# Mutating a minibinder against a Leptospira leucine-rich repeat protein

The target was a leucine-rich repeat domain-containing protein from Leptospira noguchii.

Target sequence: MSFKKFSARNCMLKSIDKGIGKLTQCEILDLSNNEIEALPEEMIYMKSLKELRIQKNRITYFPEFLQDMTSLELIEVGENPIPKENWCKT

Starting binder sequence: MEERIKRAKEALKKLKEYIKTNPDYEEINKYADELLEIIGDPAYKVNALLFLLDELEDEEQMEVLIEIFGPKIPGVEVEEDN

This is the structural model for those sequences.
């Protein structure tokens, strides 16, 4: 059985282990309402990922590797300390 | 605090080896209960699961691990694709 959705909301996460990249069949990843400062580059292996919810965290820049994840249809990044000047790198 | 970390690492190592060699669902479930009781902290529980996944190559073993651990970690929800 493959997993469509993996959600870990309100878990006080500050970082995400690189093992998240093993969820290659995952279509929806919800890590909202945590304390995450950065996402692991290993997420590039999530070739089926369509929705990424990372709102309400502590991310200060939009991860550039997300540009290479062509399966993504929705990225929610609201309520993160991303300076407006850093949006140009997307 | 240092003893808890050491116990958690040993429990993770045992579970990883057991999953690779001769997985019995009931035994994996028992080891998961012990590990998550030792850890306590939801953030560490989530990352412990992800750490175990990183050590596996077999999709079926990873699915079993997620099916056992997911319901035991508050805040974690998983949905299967039928």
């Amino acid at each position: 059985m493959s997993f469509k959705k993996f959600s870990a909301r309100n878990c006080m996460l500050k970082s995400i282990d690189k093992g998240i990249g093993k969820l290659t069949q995952c279509e929806i990843l919800d890590l909202s309402n945590n304390e995450i400062e950065a996402l692991p580059e290993e997420m590039i292996y999530m070739k089926s990922l369509k929705e990424l919810r990372i709102q309400k965290n502590r991310i200060t820049y939009f991860p550039e590797f997300l540009q290479d994840m062509t399966s993504l249809e929705l990225i929610e990044v609201g309520e993160n300390p991303i300076p407006k000047e850093n949006w140009c790198k997307t | 605090m240092e003893e808890r970390i050491k116990r958690a690492k040993e429990a993770l190592k045992k579970l990883k080896e057991y999953i690779k060699t001769n997985p019995d669902y009931e035994e994996i479930n028992k080891y998961a209960d012990e590990l998550l009781e030792i850890i306590g902290d939801p953030a560490y529980k989530v990352n412990a699961l992800l750490f175990l996944l990183d050590e596996l190559e077999d999709e079926e073993q990873m699915e079993v691990l997620i099916e056992i651990f997911g319901p035991k970690i508050p805040g974690v929800e998983v949905e299967e694709d039928n």

All structures and binding effects here are model predictions, and experiments might show something different.

## M62E, V76T and E79Y

In the starting binder, M62 on helix 4 lay against target K22. On the binder's strand, V76 touched target F6, while E79 made backbone hydrogen bonds with target K4 and K5. Together, M62E, V76T and E79Y were predicted to be strongly deleterious, and no reliable bound pose emerged. Polar groups at 62 and 76 may have spoiled hydrophobic packing, although neither mutation was tested alone.

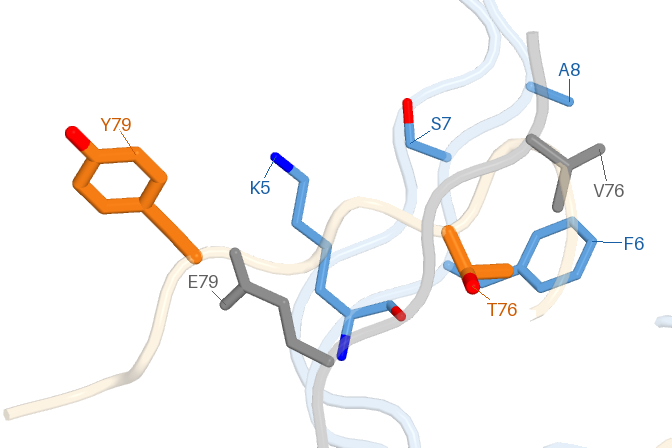
V76T and E79Y laid onto the parent's pose near target K5, F6, S7 and A8, with old side chains gray, new ones orange and target residues blue. The close-ups each come from a single predicted structure, whose polar contacts are dashed; a bond that most other predictions lack is treated as absent in the text.

## E59Q, M62I and E63N

These mutations all fell on helix 4, where E59 grazed target Q25, M62 met target K22, and E63 contacted target M1, S2 and F3. Predicted binding was stronger, and this candidate became the parent, the design on which further mutations were made.

Q59 hydrogen-bonded to target T24, I62 kept the contact with target K22, and N63 hydrogen-bonded to the backbone of target M1. Binder I66 also reached target L23, though contacts with target F6 and R9 were lost elsewhere. Neutral amides, which both donate and accept hydrogen bonds, may have suited this surface better than glutamates.

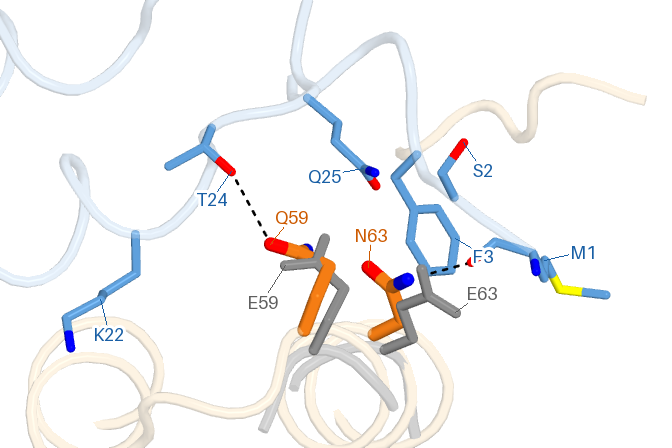
E63N and E59Q with target M1, S2, F3, K22, T24 and Q25.

## P42I and L56Q

Binder P42, on helix 3, rested against target M12, and loop residue L56 hydrogen-bonded to target K22 through its backbone. With P42I and L56Q, predicted binding was much weaker and the binder could not be placed with confidence. Glutamine has the same backbone as leucine, so a disturbance of local shape or packing, from either mutation, was a plausible cause.

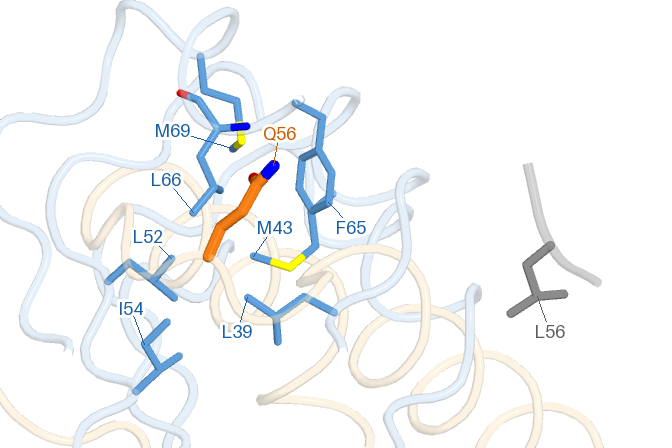
L56Q laid onto the parent's pose, with target L39, M43, L52, I54, F65, L66 and M69 drawn.

## I38V, P42T and D81S

Binder I38, on helix 2, had no persistent target contact, and P42 touched target M12. Near the binder's C-terminus, D81 made a backbone hydrogen bond with target S2 and a salt bridge with target K4. The candidate was predicted to be neutral, so the parent was kept. T42 touched target C11 instead, while S81 gave up the salt bridge and added a hydrogen bond to target S2, perhaps an even exchange.

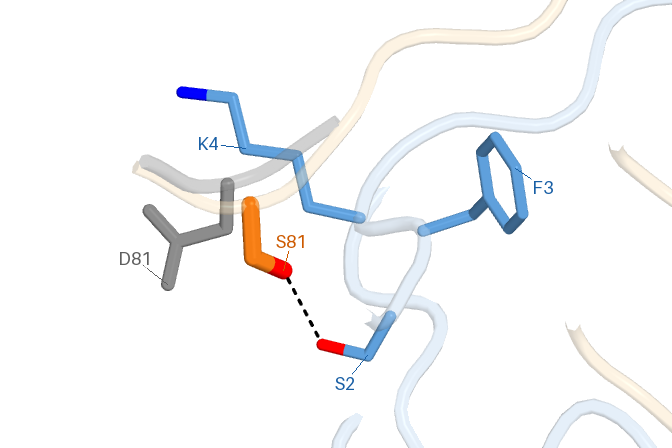
D81S beside target S2, F3 and K4.

## D41E and D81S

Here D81S, at the residue bridging to target K4, was paired with a mutation of binder D41, a loop residue that only brushed target M12. Predicted binding was essentially unchanged, and neither mutation was retained. E41 made no lasting contact, and S81 again hydrogen-bonded to target S2, suggesting that the salt bridge was dispensable.

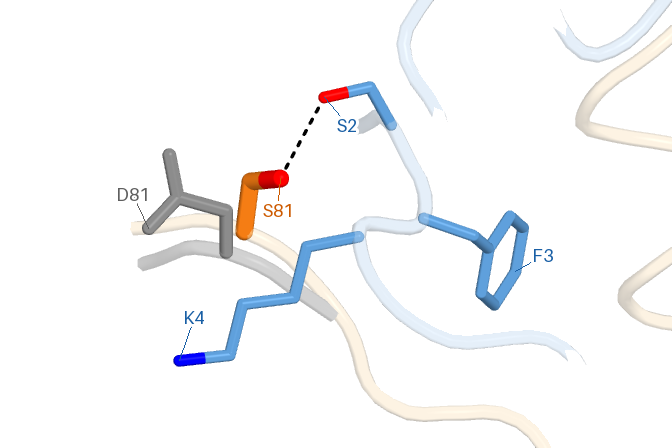
D81S with target S2, F3 and K4.

## L53E, E57A and V78N

Binder L53 lay against target K22, E57 formed a salt bridge with that lysine, and V78 contacted target F3 and F6. Replacing all three was predicted to be strongly deleterious, leaving no dependable pose. The candidate removed a charge pair and made two hydrophobic contact residues polar, and any of these changes could have been responsible.

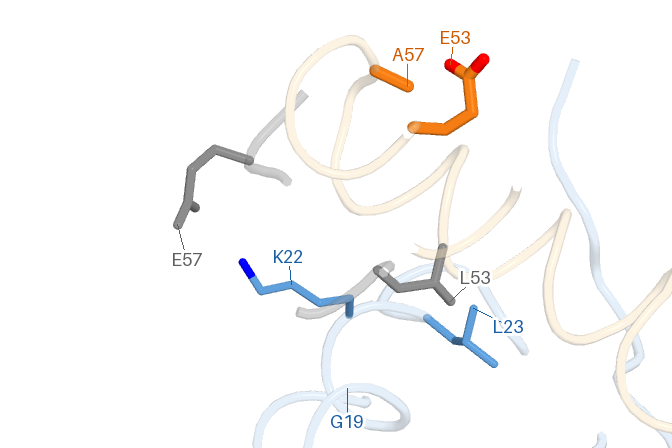
L53E and E57A laid onto the parent's pose near target G19, K22 and L23.

## L50F and N63D

On helix 3, L50 covered target D17, G19 and I20. Binder N63 touched target F3 and hydrogen-bonded to the backbone of target M1. The predicted effect of L50F with N63D was neutral, and the parent stood. The larger F50 also reached target F6 and I16, whereas D63, lacking an amide donor, lost the hydrogen bond. The gain and loss may have cancelled, or both may have been minor.

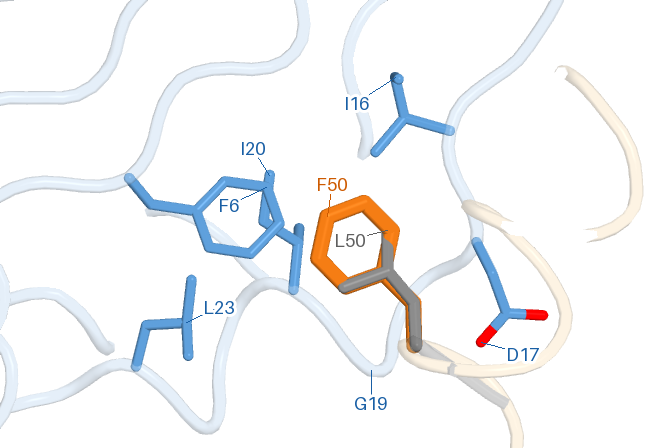
L50F among target F6, I16, D17, G19, I20 and L23.

## I62Y, V76N and D81R

In the parent, I62 contacted target K22, V76 contacted target F6, and D81 paired with target K4. This candidate's predicted binding was far weaker.

R81 found a salt bridge with target E27 and N76 a hydrogen bond to the backbone of target S7. However, binder E57 lost its bridge to target K22, and Q59 lost target T24 and Q25. The bulky Y62 may have displaced these neighbors, and polar N76 was probably a poor partner for an aromatic ring.

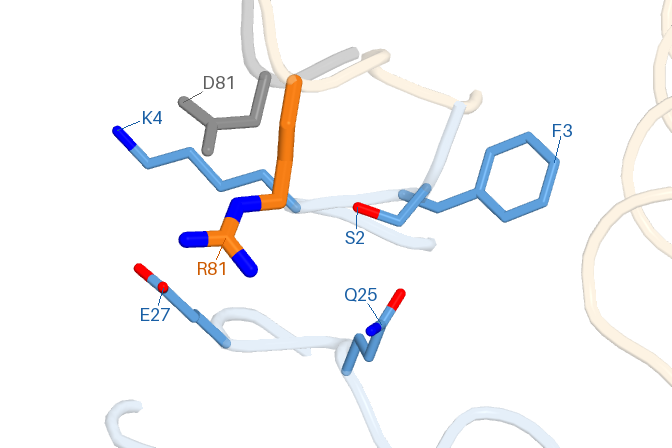
D81R with target S2, F3, K4, Q25 and E27.

## F51H, L53W and V76M

Binder F51 made a backbone hydrogen bond to target D17, L53 touched target K22, and V76 touched target F6. The three mutations were predicted to be neutral overall and were set aside. H51 lay against target D17, and M76 preserved a hydrophobic contact with target F6. W53 spread across target G19, K22 and L23, but binder D54 lost its salt bridge with target K18, possibly offsetting the added surface.

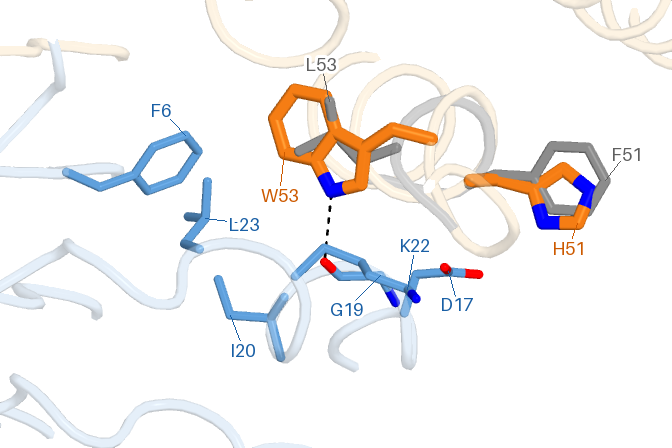
L53W and F51H near target F6, D17, G19, I20, K22 and L23.

## L50M and D81N

This candidate altered L50, which sat over target D17, G19 and I20, and D81, the partner of target S2 and K4. Predicted binding stayed about level, leaving the parent in place. M50 extended to target F6 and I16, as phenylalanine had, and N81 traded the salt bridge for a hydrogen bond to target S2. Extra reach from position 50 again brought no evident benefit.

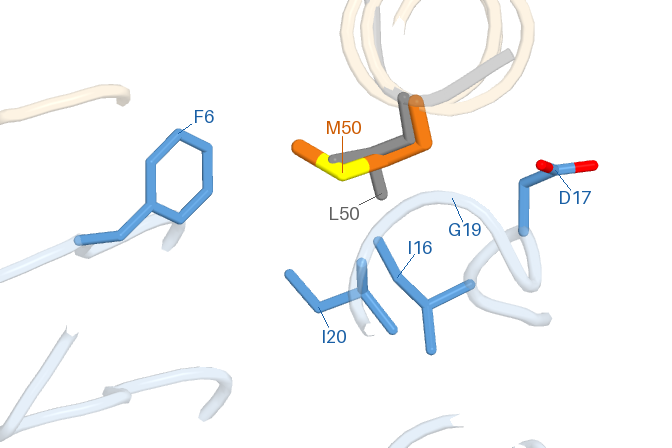
L50M among target F6, I16, D17, G19 and I20.

## Y25P, F51A and D81S

Binder Y25, on helix 2, had no regular target contact. F51 bonded to target D17 through its backbone, and D81 engaged target S2 and K4. The combination was predicted to be beneficial and became the new parent.

P25 remained off the interface, A51 only skimmed target D17, and S81 hydrogen-bonded to the backbone of target K4. These contacts did not readily explain the gain. Because D81S had appeared in two neutral candidates, Y25P or F51A may have contributed, perhaps through the binder's own fold.

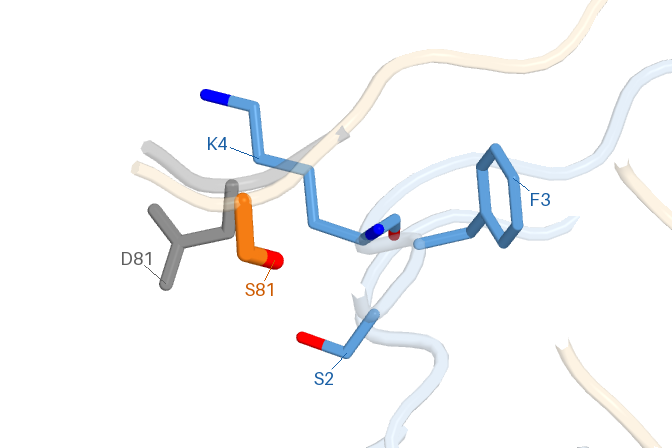
D81S next to target S2, F3 and K4.

## Y31M and E67A

Binder Y31 made no sustained contact with the target, while E67 on helix 4 lay against target F3. Predicted binding was stronger with Y31M and E67A, and both were carried forward.

M31 stayed off the interface, but A67 touched target M1 as well as F3. Binder L53 gained target L23, and N63 and S81 made new contacts with target S2. A small, uncharged side chain may have fitted the target's hydrophobic N-terminal residues better, though an indirect effect of Y31M could not be excluded.

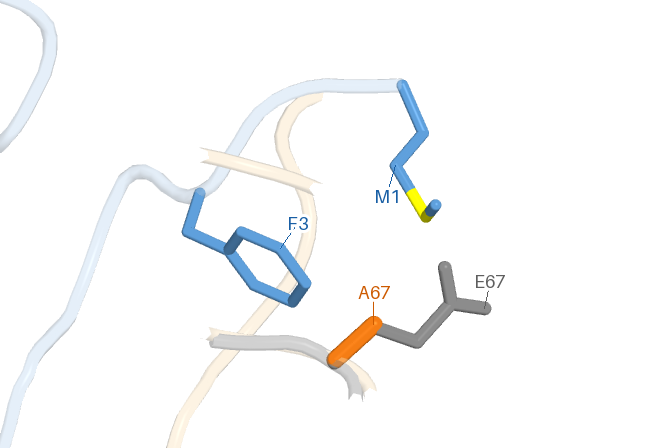
E67A with target M1 and F3.

## E17D, I28L and P42T

Neither E17 on the binder's first helix nor I28 on its second regularly touched the target, whereas P42 met target C11 and M12. The candidate was predicted to be neutral and was not adopted. The two conservative substitutions stayed clear of the target, and T42 kept only target C11, implying that contact with target M12 mattered little.

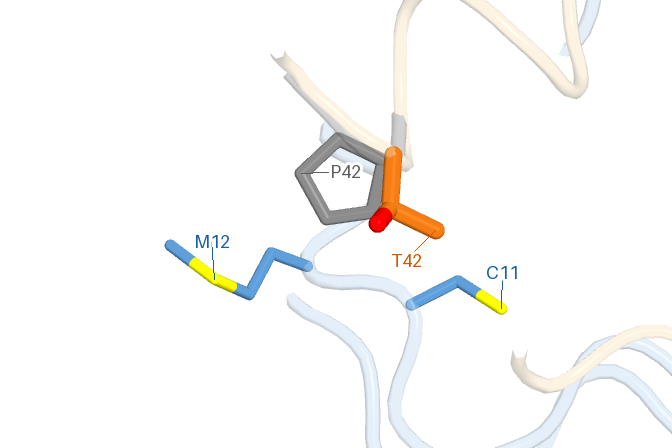
P42T beside target C11 and M12.

## K9L, D41E and P42T

P42T, at the contact with target C11 and M12, was next combined with mutations of binder K9 and D41, neither of which had a stable target contact. There was little change in predicted binding, and the parent remained. L9 and E41 found no partners, and T42 again touched target C11 alone, consistent with a tolerant edge of the interface.

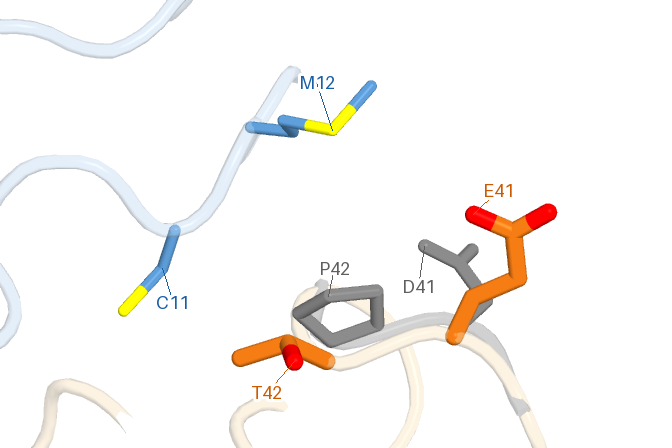
P42T and D41E near target C11 and M12.

## A51R, Q59K and E77N

Binder A51 grazed target D17, Q59 hydrogen-bonded to target T24, and E77 paired backbone to backbone with target S7. These mutations were predicted to be neutral and went no further. R51 formed a salt bridge with target D17, but K59 lost the bond to target T24, so the effects may have balanced. N77 kept the strand pairing, as expected of a backbone interaction.

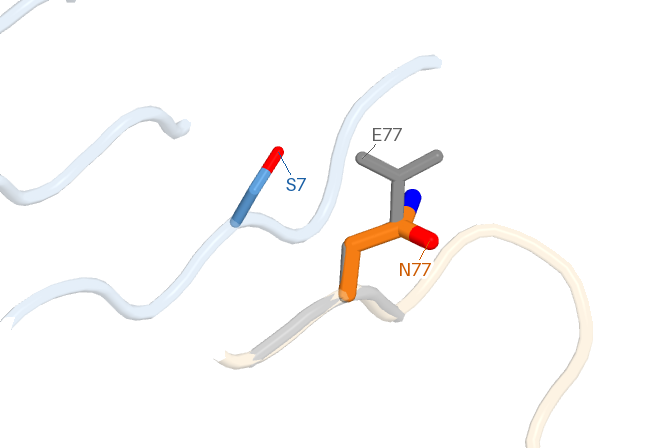
E77N opposite target S7.

## V76I, E79K and E80N

Along the binder's strand, V76 touched target F6, E80 touched target F3, and E79 paired with the backbone of target K4 and K5 while lying against the latter. Predicted binding was weaker, and the candidate was dropped. I76 and N80 kept their contacts, and K79 kept the backbone bonds but no longer lay against target K5. Repulsion between lysines was a plausible cause, although contacts from helix 3 were also lost.

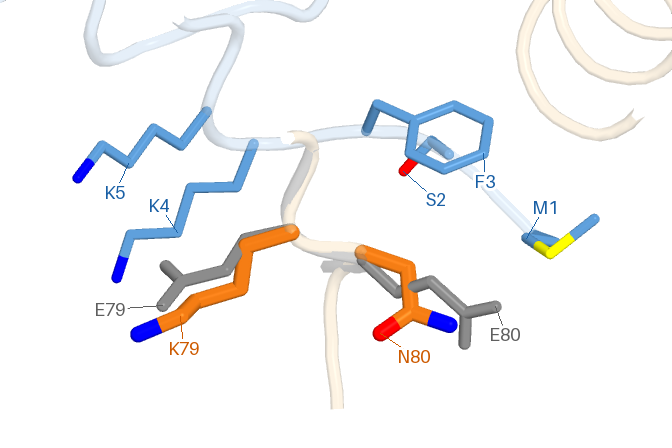
E79K and E80N with target M1, S2, F3, K4 and K5.

## L56G and E80D

The backbone of binder L56 bonded to target K22, and E80 rested on target F3. The pair of mutations was predicted to be deleterious. Both contacts survived, but binder E57 lost its salt bridge with target K22 and L50 lost target G19. Glycine may have loosened the loop. Together with the earlier L56Q candidate, this suggested a structural role for leucine, without isolating it.

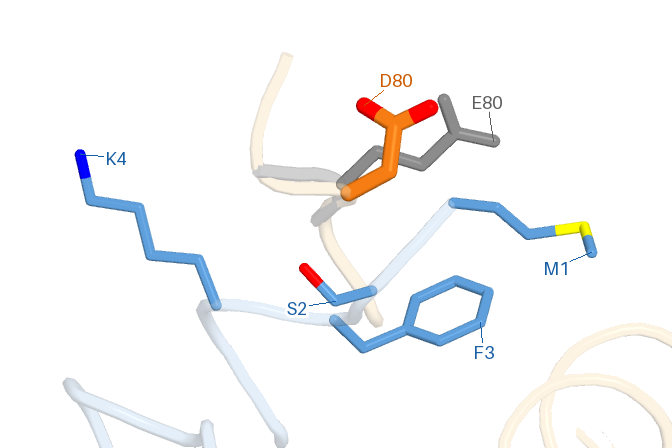
E80D near target M1, S2, F3 and K4.

## A51H, Q59N and E79W

In the parent, A51 lightly touched target D17, Q59 bonded to target T24, and E79 ran alongside target K4 and K5. This candidate bound more weakly in the prediction. H51 hydrogen-bonded to target D17, and N59 and W79 preserved their predecessors' contacts, while binder N63 and S81 lost interactions with target S2. The cause was unclear, but, like E79K, E79W removed a negative charge beside the target's lysines.

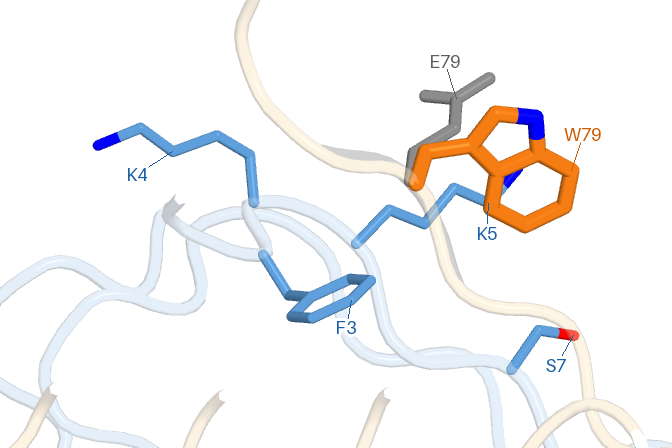
E79W with target F3, K4, K5 and S7.

## A51L, D54K and N63R

Binder A51 skimmed target D17. D54 lay near that same acid while forming a salt bridge with target K18, and N63 contacted target M1, S2 and F3. The mutations were predicted to be deleterious, and the parent was retained.

L51 added little, and K54 bridged to target D17 instead of K18. R63 touched only target M1, while binder A67 lost target M1 and F3. The long arginine may have crowded this patch, or the charge reversal at 54 may have cost more than it gained.

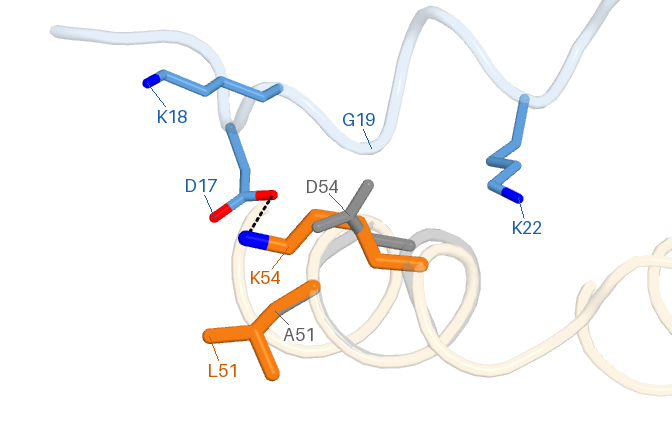
D54K and A51L near target D17, K18, G19 and K22.

## The final design

The best design carried Y25P, Y31M, F51A, E59Q, M62I, E63N, E67A and D81S. Its predicted binding was far stronger than that of the starting binder, and its interface was modelled with confidence.

Final binder sequence: MEERIKRAKEALKKLKEYIKTNPDPEEINKMADELLEIIGDPAYKVNALLALLDELEDQEQINVLIAIFGPKIPGVEVEESN

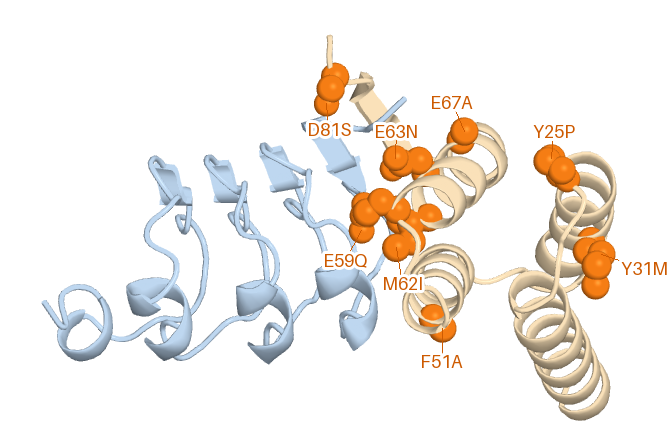
The whole final complex, with the target pale blue, the binder pale orange and side chains that differ from the start as orange spheres.

## What the predictions favor against this target

The predictions favored a binder strand, residues 77 to 81, paired with the backbone of target S2 to S7. Hydrophobic side chains at binder 76 and 78 covered target F3 and F6, and glutamate was preferred at 79, beside the target's lysines.

On helix 3, binder A43, V46 and N47 engaged the target from A8 to D17, while L49, L50 and L53 supplied hydrophobic contacts with target F6, I20 and L23. Larger hydrophobic residues at 50 and 53 were tolerated without predicted gain. The acids at binder 54 and 57 paired with target K18 and K22. On helix 4, the favored set was neutral amides at 59 and 63, isoleucines at 62 and 66, and alanine at 67.

Candidates with weaker predicted binding had polar residues at binder 53, 76 or 78, glutamate or tyrosine at 62, arginine at 63, a replacement for L56, or no acid at 54, 57 or 79. These features are best avoided, with the caution that each was tested only alongside other mutations.